# An antibody interface with a winged helix-turn-helix domain

## The target and its site

The target was a winged helix-turn-helix domain-containing protein from *Paenibacillus macerans*, possibly represented here by a single domain. The site spanned a loop and its neighboring helices, and the binder was an antibody Fv.

Target sequence: MKNDLPCALSHSEILLLTRLTENLGHIVRYNELLSVLFTEISVSDLQVYISRLRKKIEENPRKPKYLISIKGIGYMLMANRK

Starting design: VH: QVQLQQSGAELVRPGTSVKISCKASGYIKTFKYVGWVKQRPGHGLEWIGDINTEIDRINYNEKFKGKATLTADTSSSTAYMQLSSLTSEDSAVYFCATKYNKQQYWGQGTTLTVSS VL: DIQMTQSSSSFSVSLGDRTTITCKASEDIDSILAWFQQKPGNAPRLLISGATILQTGVPSRFSGSGSGKDYTLSITSLQTEDVATYYCQQHLKTPKTFGGGTKLEIK

Folding the sequences together gives this model.
């Protein structure tokens, strides 16, 4: 978790983060994430949305700790320790 | 009721350009995604490309690079597709589509006829 | 590019019958597949997303199934308003590609 205040999230980023949070610690497949946005967009567009979300929630977006890629399958949001 | 309103049919000569518009009507004030599809008579559907202003991205089918140019004017809720260097192969119906509030909306189609 | 093949270009079907339309991808598309219905003179209509997710307002007699490369649209108890052309589309990778379409006709 960043030490800064959270950045404002776009509507699409909120939709993605909500679905990932509902499945915290579990893989959410590409097609499920696409279903909350635009079913016609490609996985390459989804990756741009994920990249934007990482810039807002990760300390180092290039070495993510919380929003993890599961290559060829989807994404997973990891919980912090209490 | 939400609709996408496309500009009217075009009859043009080869070698010219056209610009097809796609305007959101009803309570959609802005849209962030517009996809474009070509349909030739007796043929199927062909994806041309899309413009996504939410992530500042335009995707083209390589087949249509140099042929189609996609733009959007968010202040008027209007997307545009310009088709250049027209040939008879460009004669088709062109559709725009968007997604708003979990529902997909399509324009009525714009018929382009390129004749010598 | 990912090729989408609908092997049948048309079927003649009796009202009330069950019919299936198949779609094969040239590579695994992980259920990132949509089905569209198009009637003459109209724009396409999205029926099913994610291979199986029925869209709002689409009758429950429509269903989608499949995985990997092989997908099926089923219509139970065919109605007159179901006479249309049906297209599958993959959007895993650009360019997004449609199948060639399958036209349903009444016998």
């Amino acid at each position: 978790m960043k030490n800064d205040l959270p950045c404002a999230l776009s509507h699409s980023e909120i939709l993605l983060l909500t679905r990932l949070t509902e499945n915290l610690g579990h893989i959410v497949r590409y097609n499920e994430l696409l279903s909350v946005l635009f079913t016609e967009i490609s996985v390459s567009d989804l990756q741009v949305y994920i990249s934007r979300l990482r810039k807002k929630i990760e300390e180092n977006p290039r070495k993510p700790k919380y929003l993890i890629s599961i290559k060829g399958i989807g994404y997973m949001l990891m919980a912090n320790r209490k | 009721q939400v609709q996408l309103q496309q500009s009217g049919a075009e009859l043009v000569r080869p070698g010219t350009s056209v610009k097809i518009s796609c305007k959101a009507s009803g309570y959609i004030k802005t849209f962030k995604y517009v996809g474009w599809v070509k349909q030739r008579p007796g043929h199927g559907l062909e994806w041309i490309g899309d413009i996504n202003t939410e992530i500042d991205r335009i995707n083209y089918n390589e087949k249509f690079k140099g042929k189609a140019t996609l733009t959007a004017d968010t202040s008027s809720s209007t997307a545009y597709m310009q088709l250049s260097s027209l040939t008879s192969e460009d004669s088709a119906v062109y559709f725009c589509a968007t997604k708003y509030n979990k529902q997909q909306y399509w324009g009525q189609g714009t018929t382009l006829t390129v004749s010598s | 590019d990912i090729q989408m093949t609908q092997s049948s270009s048309s079927f003649s079907v009796s009202l009330g019958d069950r019919t299936t339309i198949t779609c094969k991808a040239s590579e695994d598309i992980d259920s990132i597949l949509a089905w569209f219905q198009q009637k003459p003179g109209n724009a396409p209509r999205l029926l099913i997303s994610g291979a199986t997710i029925l869209q709002t307002g689409v009758p429950s007699r429509f269903s989608g199934s499949g995985s990997g490369k092989d997908y099926t649209l089923s219509i139970t108890s065919l109605q007159t308003e179901d006479v249309a052309t049906y297209y599958c589309q993959q959007h895993l990778k650009t360019p997004k590609t449609f199948g060639g379409g399958t036209k349903l006709e009444i016998k």

Heavy- and light-chain residues are prefixed H: and L:, target residues have no prefix, and numbering is sequential along each chain. All structures and binding effects were computed rather than measured.

In the starting model, CDR-H2 lay against the helix bearing Asp45, Val48, Tyr49 and Arg52. Both chains met the loop from Phe38 to Ser42, and CDR-L1 reached Arg29, Asn31 and Leu34.

## The central loop and Asn31

The first design changed L: serine 49 to glutamate, and the predicted binding verdict was neutral. This framework serine had rested against Thr39. Glutamate kept that contact and added a hydrogen bond, while H:Asn52 gained one to Asp45. Exposed hydrogen bonds compete with water, which may explain the lack of benefit. The starting design was retained.

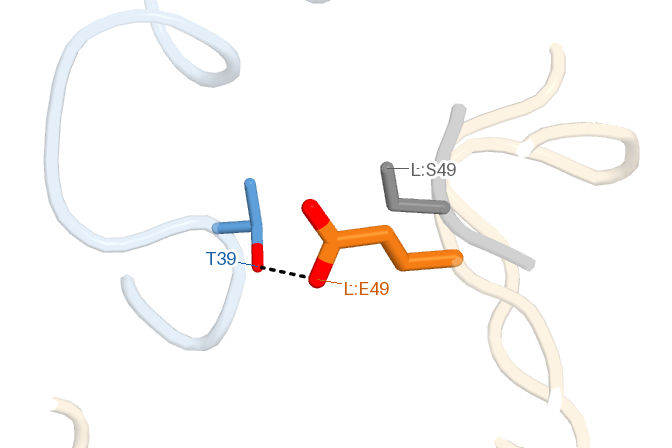
L: serine 49 to glutamate beside Thr39, with the old side chain in gray, the new one in orange and target residues in blue. The close-ups each come from a single predicted structure, whose polar contacts are dashed; the text goes by what most predictions agree on, which may be fewer bonds.

With H: tyrosine 33 changed to phenylalanine, engagement with the target was expected to remain steady. In CDR-H1, tyrosine had touched Phe38 and Ile41, whereas phenylalanine touched only Ile41. Around the loop, heavy-chain contacts were gained and light-chain contacts lost. The hydroxyl appeared dispensable, but the edit was not adopted.

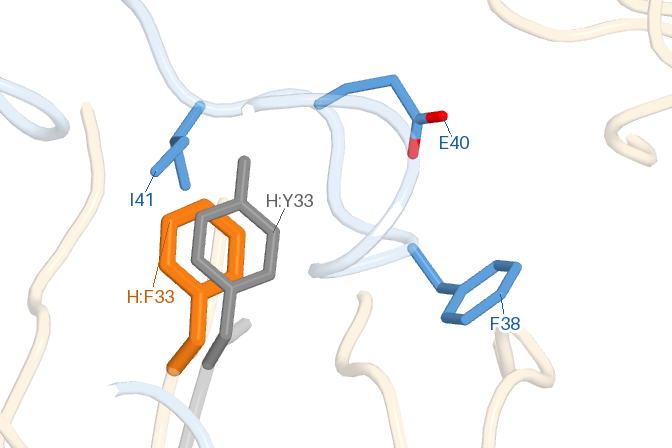
H: tyrosine 33 to phenylalanine, with Phe38, Glu40 and Ile41.

Bearing L: serine 31 to proline, the binder was predicted to bind less strongly. This CDR-L1 serine had only grazed Asn31, whereas proline pressed against it, and further contacts appeared at Phe38 and Glu40. These gains did not explain the decline, though proline's rigidity and lack of a backbone NH may have suited the loop poorly. Serine stayed.

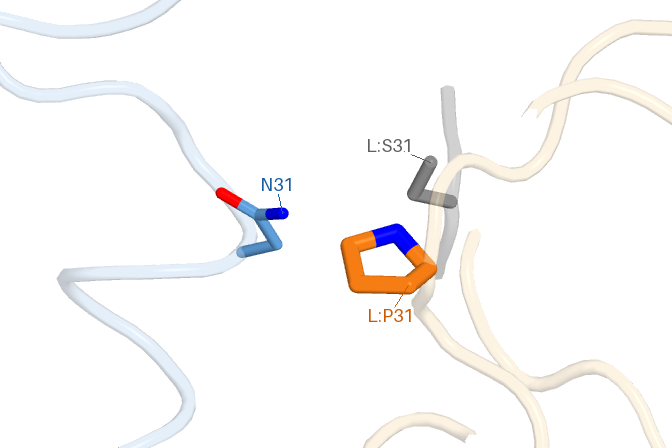
L: serine 31 to proline, next to the target's Asn31.

## The Val43–Arg52 helix and its surroundings

A design combining H: tyrosine 33 to phenylalanine with H: isoleucine 55 to valine was modelled as a worse binder than the starting design. Phenylalanine this time kept both of tyrosine's contacts. In CDR-H2, isoleucine had nestled among Asp45, Val48, Tyr49 and Arg52, and valine, one carbon smaller, no longer reached Asp45. Since the phenylalanine edit alone had been neutral, poorer filling by valine was the likelier cause. Neither edit was kept.

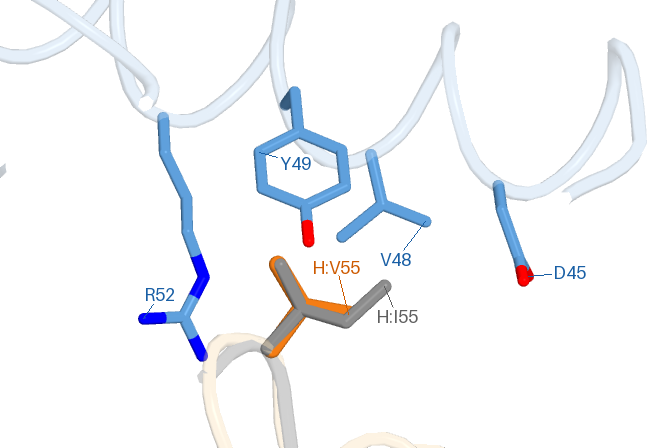
H: isoleucine 55 to valine, among Asp45, Val48, Tyr49 and Arg52.

Introducing H: glutamate 54 to aspartate together with L: aspartate 30 to glutamine raised the predicted affinity. The shorter acid in CDR-H2 preserved the hydrogen bonds to Ser12 and Tyr49 and the backbone bond to Arg52. In CDR-L1, glutamine exchanged a salt bridge with Arg29 for a hydrogen bond to the Gly72 backbone. Elsewhere, contacts formed with Phe38, Glu40 and Asp45, while H:Gln104 lost its bond to Glu40. The edits could not be credited separately, and both were carried forward in the new best design.

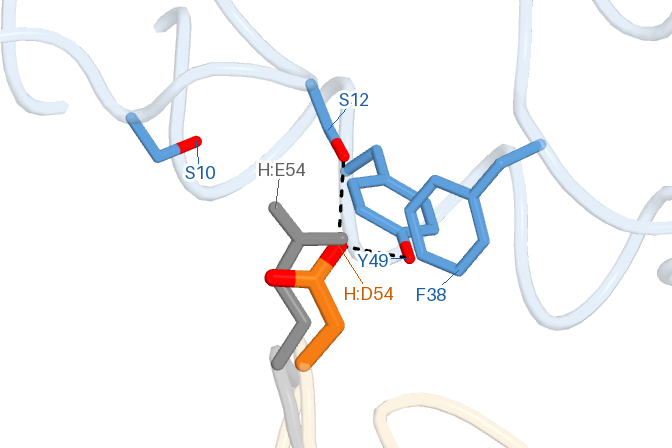
H: glutamate 54 to aspartate, with Ser10, Ser12, Phe38 and Tyr49.

For L: leucine 92 to alanine, the computed verdict was unfavorable. Both residues made a backbone-to-backbone hydrogen bond from CDR-L3 to Val43, but only leucine packed against that valine. Several heavy-chain contacts also shifted. The loss of hydrophobic contact probably mattered, and leucine was retained.

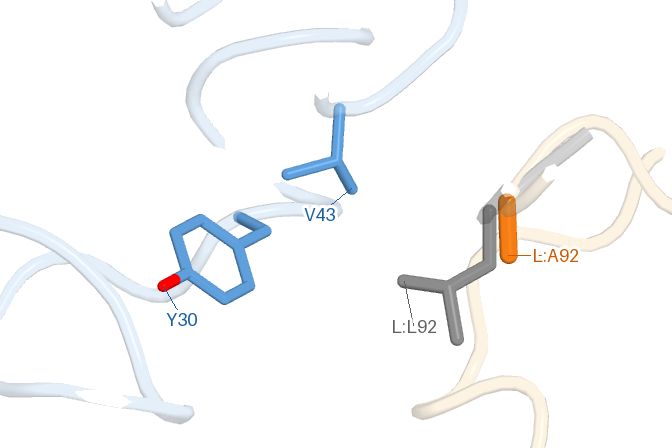
L: leucine 92 to alanine, near Tyr30 and Val43.

When H: isoleucine 55 was changed to lysine, predicted engagement faded sharply. The variant could not be placed reliably on the target, so its contacts were unknown. Plausibly, a flexible, charged side chain could not replace isoleucine's compact fit against Val48 and Tyr49, especially beside the positive Arg52. The edit was discarded.

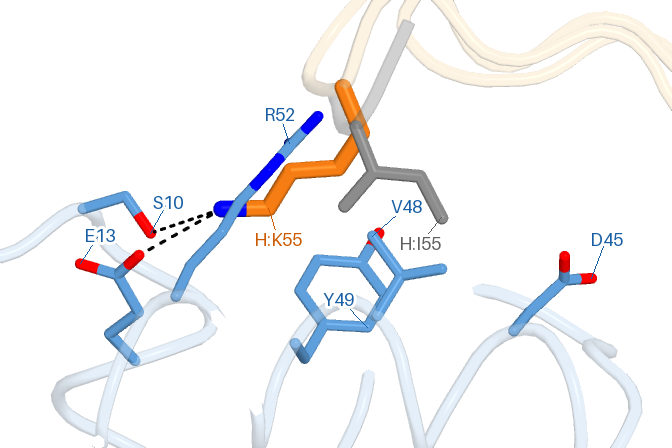
H: isoleucine 55 to lysine, with Ser10, Glu13, Asp45, Val48, Tyr49 and Arg52.

Carrying H: asparagine 59 to tyrosine, the binder was expected to hold the target less strongly. Tyrosine kept this CDR-H2 position's hydrogen bond to Asp45 and added packing against Ser44 and Asp45. However, H:Asp56 lost its salt bridge with Arg52, and H:Arg57 its bond to the Ser44 backbone. The ring seemed to disturb its neighbors, outweighing both a regained bond to Glu40 and the separation of H:Asp50 from the like-charged Asp45. Asparagine remained.

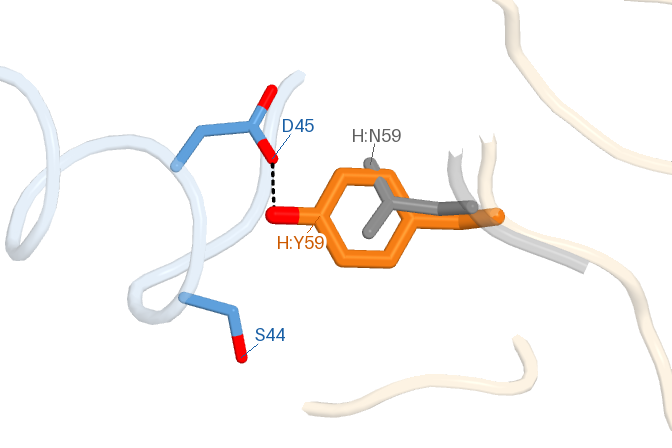
H: asparagine 59 to tyrosine, beside Ser44 and Asp45.

The design pairing H: isoleucine 55 to glutamine with L: lysine 96 to tyrosine was predicted to be a far worse binder than the best design so far. No dependable binding arrangement emerged. Glutamine put a polar group in isoleucine's hydrophobic seat, and tyrosine replaced a CDR-L3 lysine bonded to the Glu40 backbone. Either could have been responsible, although the result matched the earlier sensitivity of H:Ile55. Both were dropped.

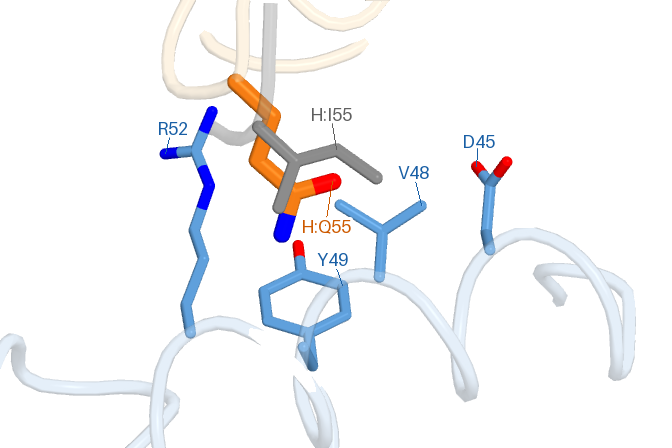
H: isoleucine 55 to glutamine, laid onto the earlier design's pose, with Asp45, Val48, Tyr49 and Arg52.

## The light-chain loops and the Tyr49 contact

Changing L: isoleucine 53 to arginine increased the modelled affinity. From CDR-L2, isoleucine had scarcely reached Ser35. Arginine lay against Ser35 and hydrogen-bonded to Asn31, suggesting that a long hydrogen-bond donor suited this polar helix surface. The variant became the best design so far.

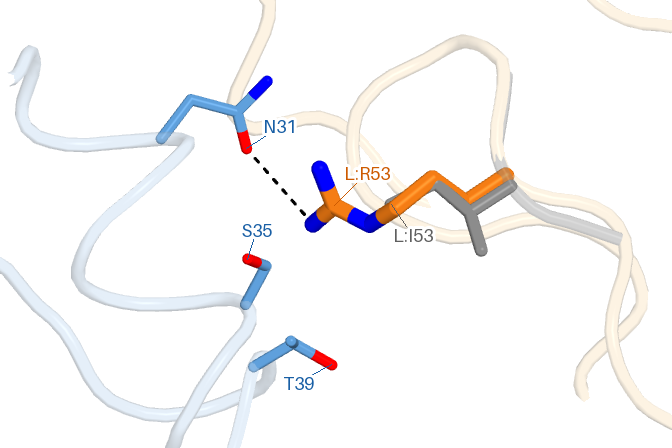
L: isoleucine 53 to arginine, with Asn31, Ser35 and Thr39.

The predicted verdict on L: lysine 96 to arginine was neutral. Arginine reproduced the hydrogen bond to the Glu40 backbone, so either basic residue seemed adequate. L:Ile32 lost contact with Tyr30, and L:Leu92 its backbone bond to Val43, without evident cost. Lysine was kept.

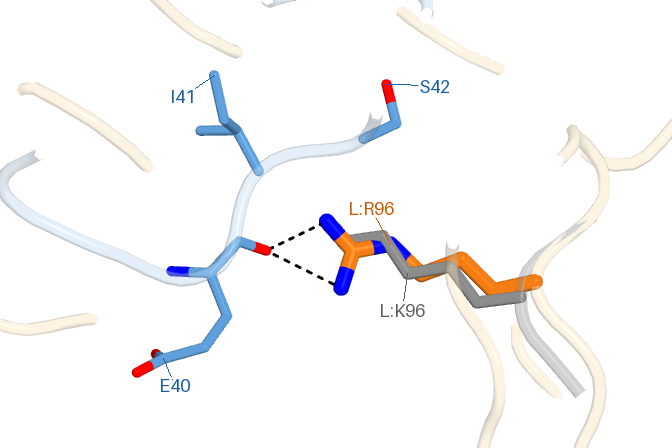
L: lysine 96 to arginine, beside Glu40, Ile41 and Ser42.

After L: glutamine 30 was changed to serine, computed engagement weakened. Glutamine had bonded to the Gly72 backbone, whereas serine merely brushed Asn31 and Gly72, and L:Ile32 lost contact with Tyr30. Serine was probably too short to span the gap, and glutamine stayed.

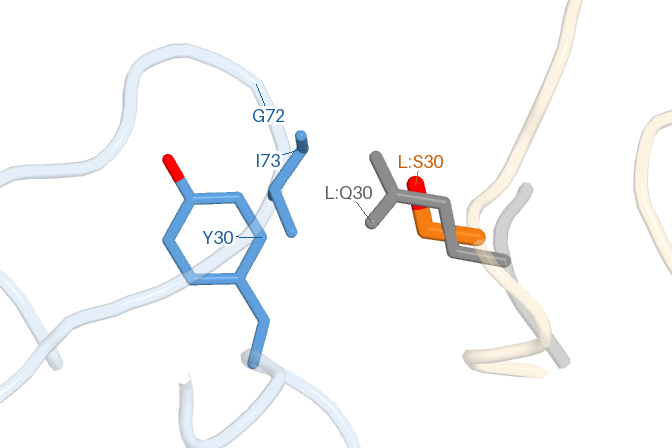
L: glutamine 30 to serine, with Tyr30, Gly72 and Ile73.

Bearing both L: glutamine 30 to aspartate and L: arginine 53 to lysine, the binder was predicted to bind less strongly. Aspartate recovered the Arg29 salt bridge at the expense of the Gly72 bond. Lysine bonded to Ser35 instead of Asn31, and the backbone bonds from L:Ser31 and L:Gly50 to Asn31 also disappeared. The salt bridge apparently did not compensate for the dismantled network, though neither edit could be blamed alone. Neither was adopted.

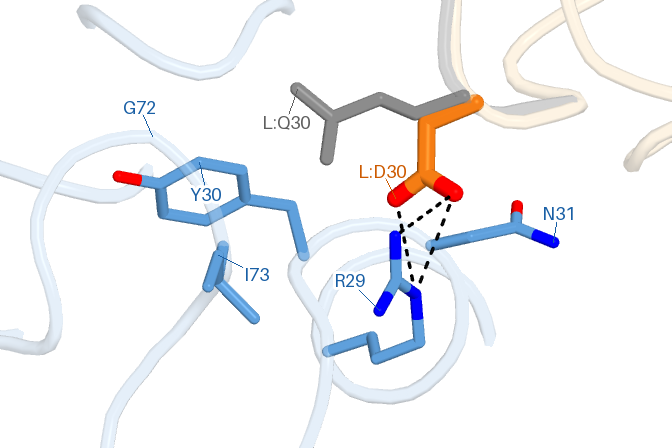
L: glutamine 30 to aspartate, with Arg29, Tyr30, Asn31, Gly72 and Ile73.

The design changing L: histidine 91 to tyrosine was modelled as a better binder than the best design so far. In CDR-L3, histidine had hydrogen-bonded to the backbone of Thr39, Glu40 and Ile41 and packed against the first two. Tyrosine gave up those bonds, lay against Glu40 and made a backbone hydrogen bond to Ser42. The larger ring may have fitted the loop better, but the contacts alone did not explain the gain. The edit was carried forward.

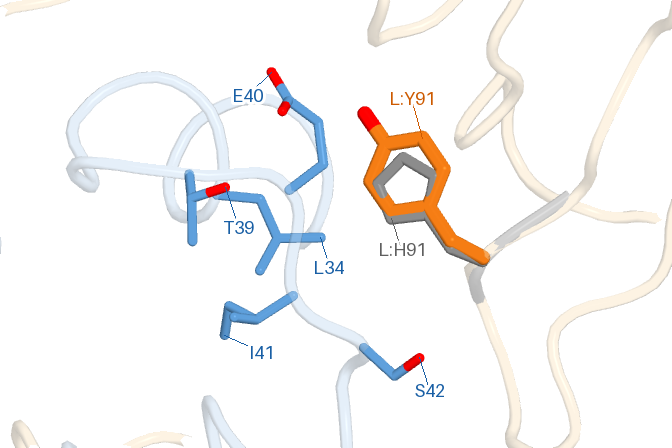
L: histidine 91 to tyrosine, with Leu34, Thr39, Glu40, Ile41 and Ser42.

Introducing H: aspartate 54 to valine with L: glycine 50 to tyrosine greatly lowered the predicted affinity. Valine still touched Tyr49 but lost the hydrogen bonds to Ser12 and Tyr49 and the contact with Phe38. In CDR-L2, tyrosine met Leu34 and Ser35, yet this position, L:Ser31 and L:Arg53 all lost their bonds to Asn31, with only a new one from L:Gln30 in return. Two polar anchors thus appeared compromised at once, in unknown proportion, and both edits were rejected.

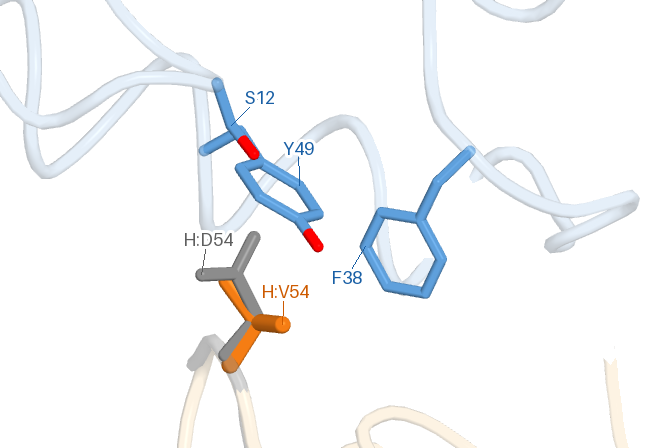
H: aspartate 54 to valine, with Ser12, Phe38 and Tyr49.

## The assembled interface

The best design overall carried H:Asp54, L:Gln30, L:Arg53 and L:Tyr91. It was predicted to bind far better than the starting design, and its interface was modelled with confidence.

Final design: VH: QVQLQQSGAELVRPGTSVKISCKASGYIKTFKYVGWVKQRPGHGLEWIGDINTDIDRINYNEKFKGKATLTADTSSSTAYMQLSSLTSEDSAVYFCATKYNKQQYWGQGTTLTVSS VL: DIQMTQSSSSFSVSLGDRTTITCKASEDIQSILAWFQQKPGNAPRLLISGATRLQTGVPSRFSGSGSGKDYTLSITSLQTEDVATYYCQQYLKTPKTFGGGTKLEIK

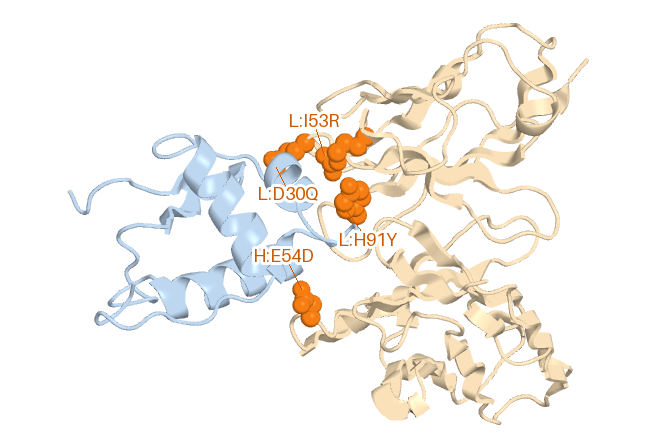
The final complex, with the target in pale blue, the binder in pale orange and side chains differing from the start as orange spheres.

On the helix bearing Val48 and Tyr49, the predictions favored a well-fitting hydrophobic residue, H:Ile55, surrounded by polar partners. These were H:Asp54 for Ser12 and Tyr49, H:Asp56 for Arg52, and H:Asn52, H:Arg57 and H:Asn59 for Asp45. Along the central loop and Val43, they favored aromatic rings at H:33 and L:91, leucine at L:92 and a basic residue at L:96. The light-chain edge was best served by long hydrogen-bond donors, with L:Gln30 reaching Gly72 and L:Arg53 reaching Asn31.

The predictions argued against smaller or polar residues at H:55, shortened side chains at L:30 and L:92, proline at L:31 and a bulky ring at H:59. More tentatively, because the edits were tested together, they disfavored valine at H:54 and tyrosine at L:50. Added contacts were not favored when they came at the cost of the polar networks around Asn31 and Arg52.